# Shaping a nanobody against a DUF6878 protein

The target was a DUF6878 domain-containing protein from Rhodobacterales, possibly one domain of a longer chain.

Target sequence: MTNPQIDYAALAAEWRAERETSLKASREALVAQLRTLGISEVTAEYEGYGDSGNVEDVTVQPVEVKLPEALATEVGDFAWSLAYHHHPGFENNEGGYGTLTWDIAADSITLDHADRFVDCSHSYDEGL

The site was a largely helical surface that mixed small and aliphatic side chains with polar and acidic ones. The binder was a nanobody, numbered here sequentially along its chain rather than by an antibody scheme.

Starting nanobody: EVQLVESGGGLVQAGGSLRLSCVASGITDSSRMMAWYRQPPGNERDWVATIYDDLTTDADSVKGRFTVSRDNAKNTLYLQMNSLEPEDTATYYCWDLRNKIWGQGTLVTVSS

This is the structural model for those sequences.
């Protein structure tokens, strides 16, 4: 049901564009700081289920570099936001999970993402 | 509600200096990570400098000429721009990483 005074498609496109701009800015600021700390790779694991979710583990290479807690929080928030941008609503129902791997030197990100779903097994019996 | 307001832009001759300010309002705690970006006419918005607590990082194009700093008591982020070149002409924006917000921008024009 659409309100003729509201173009929901235009609003959705506008919100998506704003989210992309915010993600780009966050990525640029974070990669700059991570490089300053001598970090070459970031791995963040995320999971969503029951309309909720989090990023449990943010780890870095080399392993001896200490990632300040506040920066780890921002990296985790970024990972969640990026996963949601590419897989909107993945945390609903059966949920989804994945791993963000970020090559800091190249500024290259991969998402290895999985969505969970319910499937049905059917059987048929005769001659009973 | 967080708002960012940039100021200090204007017209300056090449080789000159300007100091930009970004005042944050509605923040109960100072944001730990903030950044400056610039958008040259007809181009995309480019990263300039970031500050996280006392640690600063600058883009190569401004290294040695620009200094980012802040005054937490005034909730103000600064960009000191020295040895300005015409290529530095752009609208300058501040960015608050935690709150994911931009200011309105302040125009810097460097004439030769």
């Amino acid at each position: 049901m659409t309100n003729p005074q509201i173009d929901y498609a235009a609003l959705a496109a506008e919100w998506r564009a704003e989210r992309e701009t915010s993600l780009k800015a966050s990525r640029e600021a974070l990669v700059a700081q991570l490089r300053t700390l001598g970090i070459s790779e970031v791995t963040a694991e995320y999971e969503g289920y029951g309309d909720s979710g989090n990023v449990e583990d943010v780890t870095v290479q080399p392993v001896e570099v200490k990632l300040p807690e506040a920066l780890a929080t921002e990296v985790g928030d970024f990972a969640w936001s990026l996963a949601y941008h590419h897989h909107p609503g993945f945390e609903n129902n059966e949920g989804g999970y994945g791993t963000l791997t970020w090559d800091i030197a190249a500024d290259s990100i991969t998402l290895d993402h999985a969505d969970r779903f319910v499937d049905c097994s059917h059987s048929y019996d005769e001659g009973l | 509600e967080v708002q960012l307001v940039e100021s200090g832009g204007g017209l300056v001759q090449a080789g000159g200096s300007l100091r930009l300010s970004c005042v944050a309002s509605g923040i109960t705690d100072s944001s730990r990570m903030m950044a400056w970006y610039r958008q040259p006419p007809g181009n995309e918005r480019d990263w300039v400098a970031t500050i996280y607590d006392d640690l600063t990082t600058d883009a190569d194009s401004v290294k040695g000429r620009f200094t980012v700093s802040r005054d937490n008591a005034k909730n103000t982020l600064y960009l000191q721009m020295n040895s300005l070149e015409p290529e530095d002409t752009a609208t300058y924006y501040c960015w608050d990483l935690r709150n994911k917000i931009w200011g309105q921008g302040t125009l810097v024009t460097v004439s030769s």

Each trial mutated the working design, meaning the best one so far, and was compared with it. All structures and binding outcomes were computer predictions, not measurements.

## Trial 1. T57S

In the binder's CDR2, Thr57 rested against target Ala32 and hydrogen-bonded to target Thr36. Replacing it with serine was computed to be favorable, and T57S entered the working design.

Ser57 kept these contacts and added a hydrogen bond to the Ala32 backbone. Nearby, binder Thr50 gained a backbone hydrogen bond to target Gln33, and binder Leu55 reached target Leu37. Removing the methyl group probably let the loop settle closer to the helix.

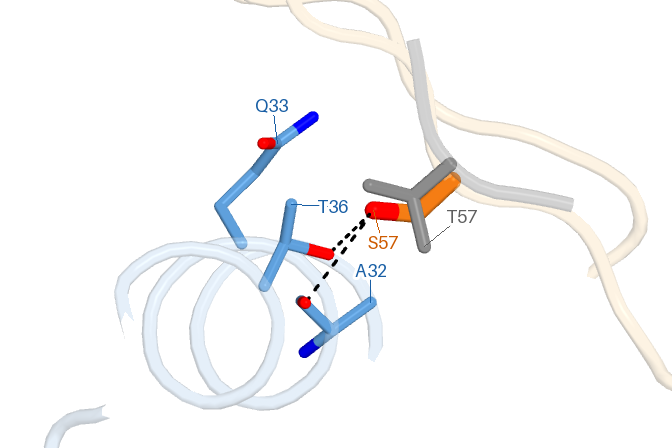
T57S beside target Ala32, Gln33 and Thr36, with the old side chain in gray, the new one in orange and target residues in blue. These views use one predicted model apiece and draw its polar contacts as dashes; the text counts only contacts that most of the models share.

## Trial 2. K100I

Lys100, in CDR3, only grazed target Ser22, Ser26 and Glu74. Isoleucine in its place came out far behind in the prediction.

The variant had no reliable docked position. Lysine's faint contacts did not explain so large a loss, although a branched hydrocarbon may have suited these polar surroundings poorly.

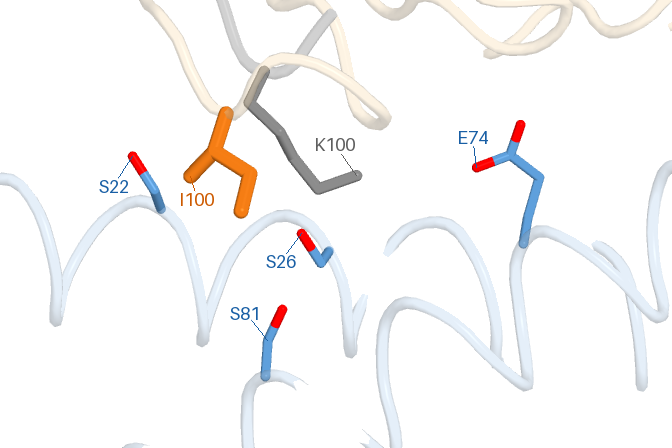
K100I with target Ser22, Ser26, Glu74 and Ser81.

## Trial 3. K100R

The same lightly engaged lysine was next changed to arginine, preserving its charge. This mutation was computed to be strongly unfavorable.

Arg100 hydrogen-bonded to target Ser81, while binder Arg45 lost its backbone hydrogen bond to target Lys24. Positive charge alone was evidently insufficient. Lysine's slim, flexible shape may have mattered, but the contacts left the size of the penalty unexplained.

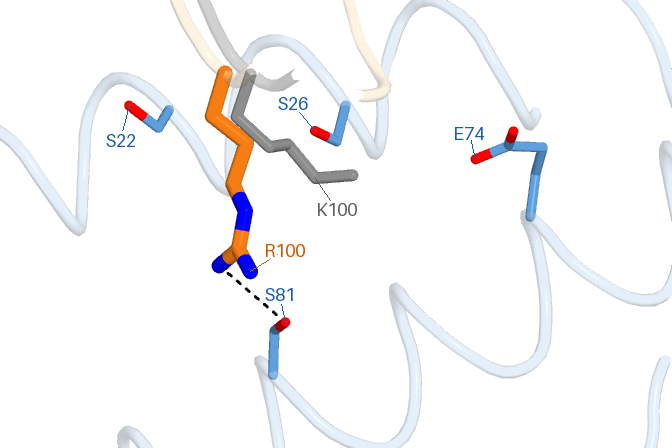
K100R with target Ser22, Ser26, Glu74 and Ser81.

## Trial 4. L97A

Leu97 of CDR3 lay against target Ser26, Leu30 and Glu74. When it was shortened to alanine, the design came out behind in the prediction.

Ala97 retained only a marginal contact with Glu74. Binder Trp95 shifted from target Ser22 to Ser26, and binder Met33 and Thr50 lost interactions with target Gln33. A methyl group was probably too short to engage this patch.

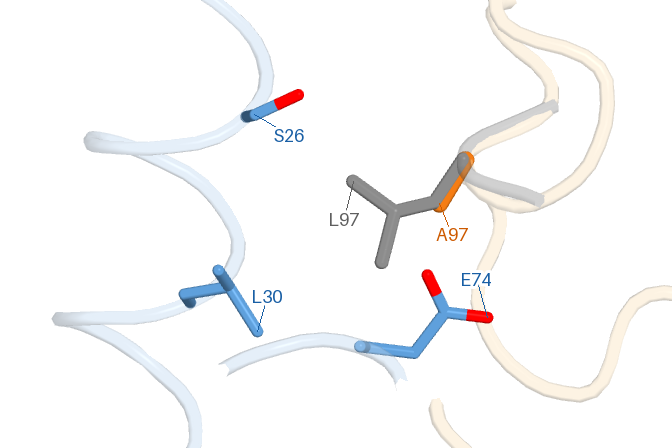
L97A with target Ser26, Leu30 and Glu74.

## Trial 5. R98H

Arg98, also in CDR3, formed a salt bridge with target Glu74. Substituting histidine left the prediction essentially unchanged, and arginine was retained.

His98 lay against Glu74 and hydrogen-bonded to it, while binder Met33 picked up target Leu71. A well-placed polar contact could apparently stand in for the ion pair.

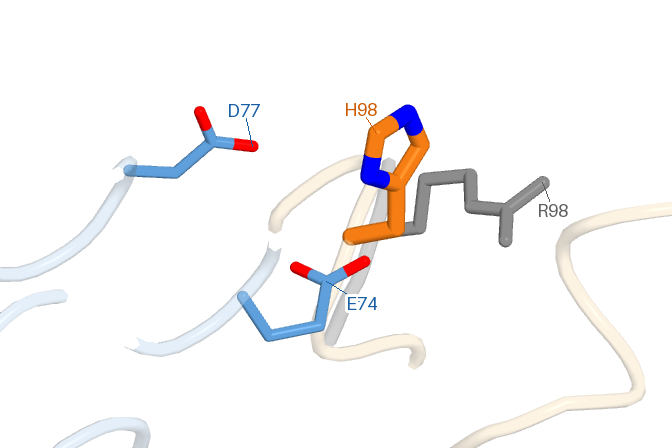
R98H with target Glu74 and Asp77.

## Trial 6. L55H

In CDR2, Leu55 made a backbone hydrogen bond to target Gln33 and nestled against Gln33, Thr36 and Leu37. Histidine here was computed to be unfavorable.

His55 merely brushed Gln33. Binder Thr50 also lost its hydrogen bond to Gln33, and Ser57 lost its bond to the target's Ala32 backbone. The flat, polar ring likely fitted this surface less well than leucine, loosening its neighbors too.

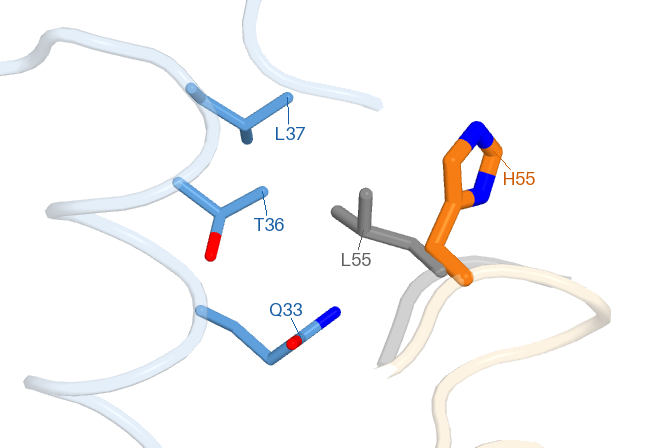
L55H with target Gln33, Thr36 and Leu37.

## Trial 7. L97M

Binder Leu97, in contact with target Ser26, Leu30 and Glu74, was exchanged for methionine. The variant came out level in the prediction, so leucine stayed.

Met97 touched the same residues. Together with the alanine result, this suggested that reaching the patch mattered more than the precise side-chain shape.

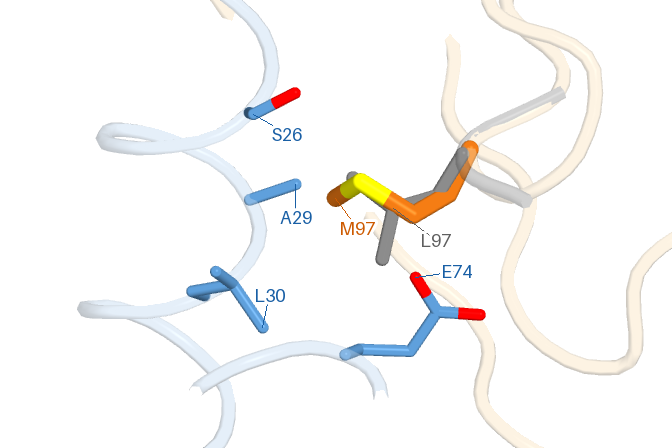
L97M with target Ser26, Ala29, Leu30 and Glu74.

## Trial 8. R98K

Lysine replaced binder Arg98, the salt-bridge partner of target Glu74. In the prediction, this design came out behind.

Despite its charge, Lys98 scarcely contacted Glu74. Since histidine had held that residue without penalty, the likely requirement in this orientation was suitable hydrogen-bonding geometry rather than charge itself.

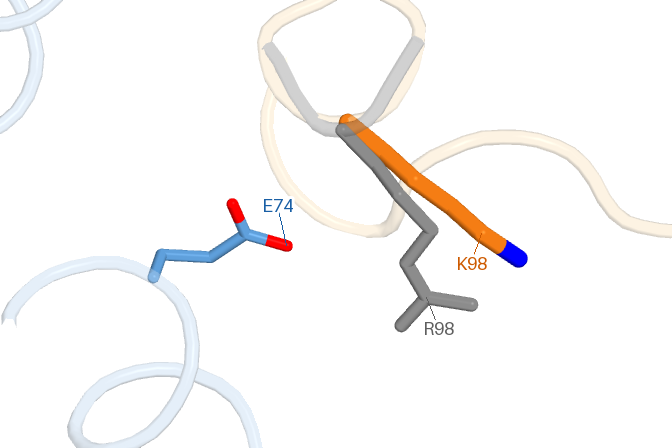
R98K with target Glu74.

## Trial 9. L55F and R98P

Phenylalanine replaced binder Leu55, which touched target Gln33, Thr36 and Leu37, and proline replaced Arg98, which paired with target Glu74. Together they were computed to be roughly neutral and were not carried forward.

The nanobody docked differently, with Phe55 making no persistent target contact and Pro98 resting on target Ala105. The tie therefore did not show that the original interface tolerated either mutation.

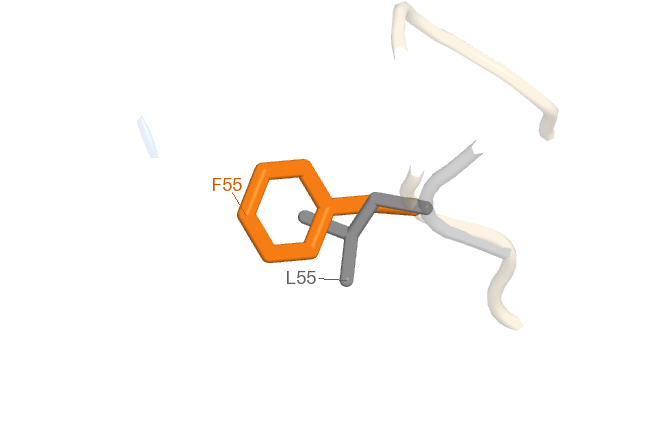
L55F, with the old binder overlaid on the new pose and no target residue near enough to draw.

## Trial 10. S57L

Binder Ser57 sat against target Ala32 and hydrogen-bonded to its backbone and to Thr36. Changing it to leucine was computed to be highly unfavorable.

No dependable binding arrangement emerged. Leucine lacks a hydroxyl and was probably too bulky for a position so near the helix.

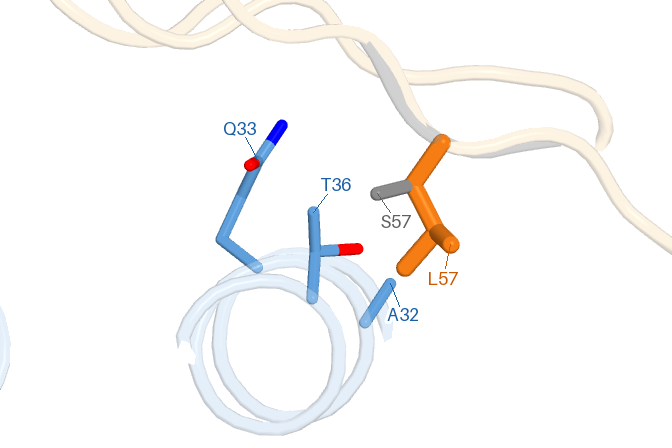
The S57L variant overlaid on the earlier design's pose, with target Ala32, Gln33 and Thr36.

## Trial 11. A35I

Ala35, at the end of CDR1, had only a glancing contact with target Ala29. With isoleucine there, the design came out well behind in the prediction.

Its placement on the target became uncertain. The larger side chain may have crowded the helix or neighboring binder residues, so sparse contact did not necessarily mean spare room.

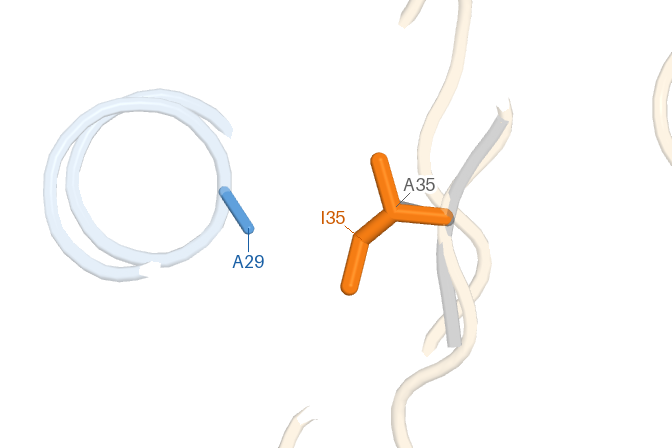
A35I with target Ala29.

## Trial 12. S57D

Aspartate was tried in place of binder Ser57, the hydrogen-bonding partner of target Ala32 and Thr36. It came out far behind in the prediction.

The complex could not be modelled with confidence. A carboxylate ordinarily cannot donate a hydrogen bond to a backbone carbonyl and is costly to bury. All the substitutions here were consistent with a tight space suited to a small hydroxyl side chain.

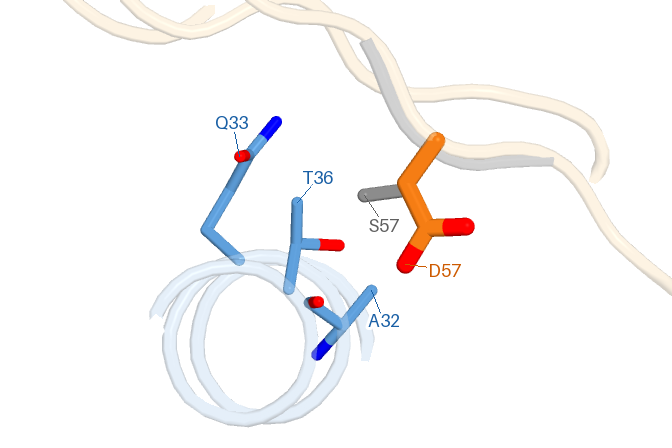
The S57D variant overlaid on the earlier design's pose, with target Ala32, Gln33 and Thr36.

## Trial 13. T50V and L97N

Thr50 in CDR2, which contacted target Gln33 and made a backbone hydrogen bond to it, became valine. Leu97 in CDR3, lying against target Ser26, Leu30 and Glu74, became asparagine. The pair was computed to be favorable, and both joined the working design.

Val50 lay against Ala29 and Gln33, while Asn97 gave up Leu30 but hydrogen-bonded to Ser26 and Glu74. Binder Arg32 lost contact with target Ala70, as did binder Met33 and Tyr52 with Gln33. Valine plausibly suited the nonpolar alanine, and asparagine its polar partners, but neither mutation was tested alone.

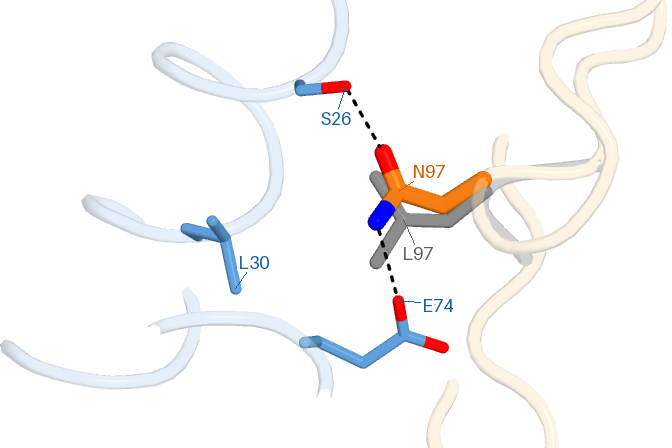
L97N with target Ser26, Leu30 and Glu74.

## Trial 14. Y52S

In the updated working design, Tyr52 of CDR2 leaned on target Pro68, Ala70 and Leu71. Serine at this position came out ahead in the prediction and was kept.

Ser52 hydrogen-bonded to target Gln33 instead. Binder Met33 gained side-chain contact and a backbone hydrogen bond with target Glu74, and binder Lys100 formed a salt bridge with target Asp77. Removing the ring may have allowed the nanobody to seat more closely against these acidic residues.

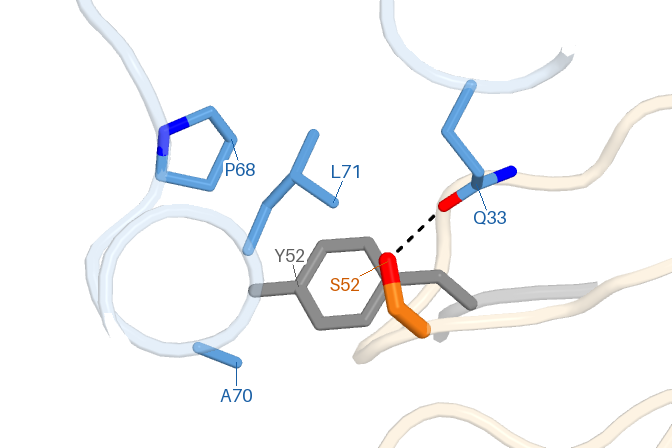
Y52S with target Gln33, Pro68, Ala70 and Leu71.

## Trial 15. R32N

Arg32, in CDR1, just skimmed target Glu74. Mutation to asparagine was computed to make little difference and was not adopted.

Asn32 was similarly peripheral, suggesting that this position contributed little despite the acid nearby.

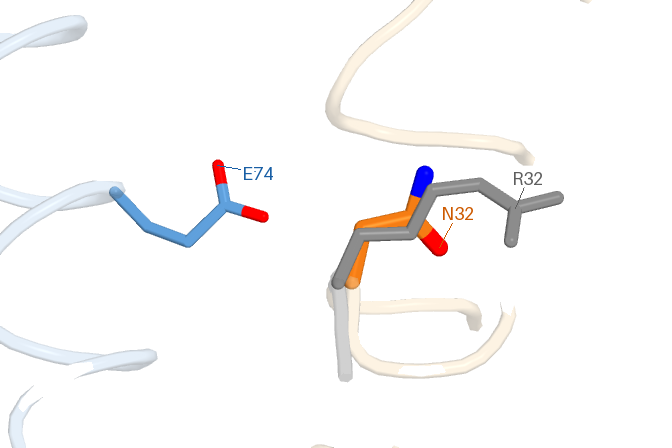
R32N with target Glu74.

## Trial 16. S31G and R98S

Ser31 in CDR1, at the fringe of target Ala70, became glycine, while Arg98 in CDR3, salt-bridged to target Glu74, became serine. The combination came out about even in the prediction, leaving the working design unchanged.

Gly31 had no lasting target contact, but Ser98 hydrogen-bonded to Glu74. Binder Arg32 settled against target Ala70, Thr73 and Glu74. Meanwhile, binder Met33 lost its Ala29 contact and backbone bond to Glu74, and Lys100 lost its bridge to Asp77. These gains and losses may have cancelled.

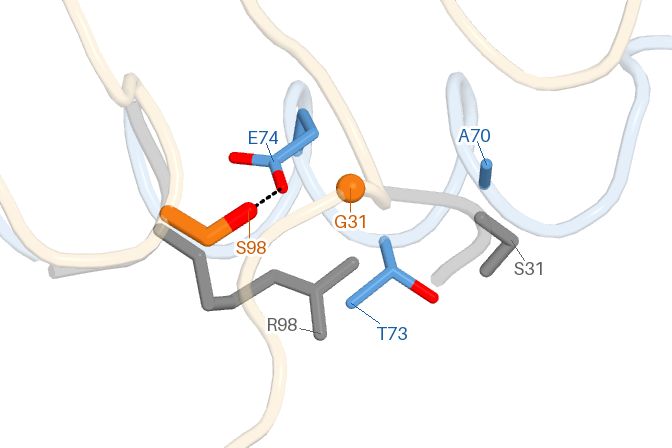
R98S and S31G with target Ala70, Thr73 and Glu74.

## The final design

The best design, reached in trial 14, carried T50V, Y52S, T57S and L97N. It came out far ahead of the starting nanobody in the prediction, with a confidently modelled interface.

Final nanobody: EVQLVESGGGLVQAGGSLRLSCVASGITDSSRMMAWYRQPPGNERDWVAVISDDLTSDADSVKGRFTVSRDNAKNTLYLQMNSLEPEDTATYYCWDNRNKIWGQGTLVTVSS

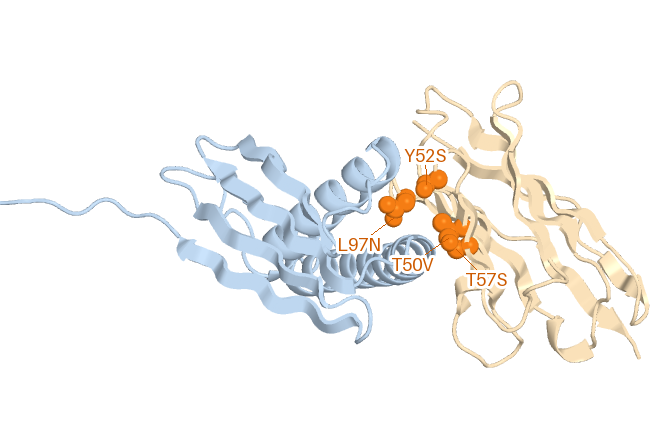
The final complex, with the target in pale blue, the binder in pale orange and side chains that differ from the start as orange spheres.

## What the target wants from a binder

Along the target helix bearing Ala32, Gln33 and Thr36, the predictions favored small hydroxyl side chains, namely serine at binder positions 52 and 57. Aliphatic residues flanked them, with Leu55 against target Leu37 and Val50 against Ala29. Binder Met33 covered target Ala29 and Leu30, while Tyr37, Trp47, Trp95 and Trp102 lined the same helix at Ser22, Ala25 and Ala32, although none of these was varied.

Around target Ser26, Glu74 and Asp77, the predictions favored well-positioned polar groups. Position 97 needed enough length to reach the target, with asparagine preferred when accompanied by Val50. Position 98 was best served by a side chain that engaged Glu74, such as arginine or histidine, and position 100 by lysine, which ultimately paired with Asp77.

The predictions argued against added bulk at binder positions 35 and 57, a large ring at 52, histidine at 55, negative charge at 57 and alanine at 97. Even swaps that preserved charge, lysine at 98 and arginine at 100, were computed to be unfavorable.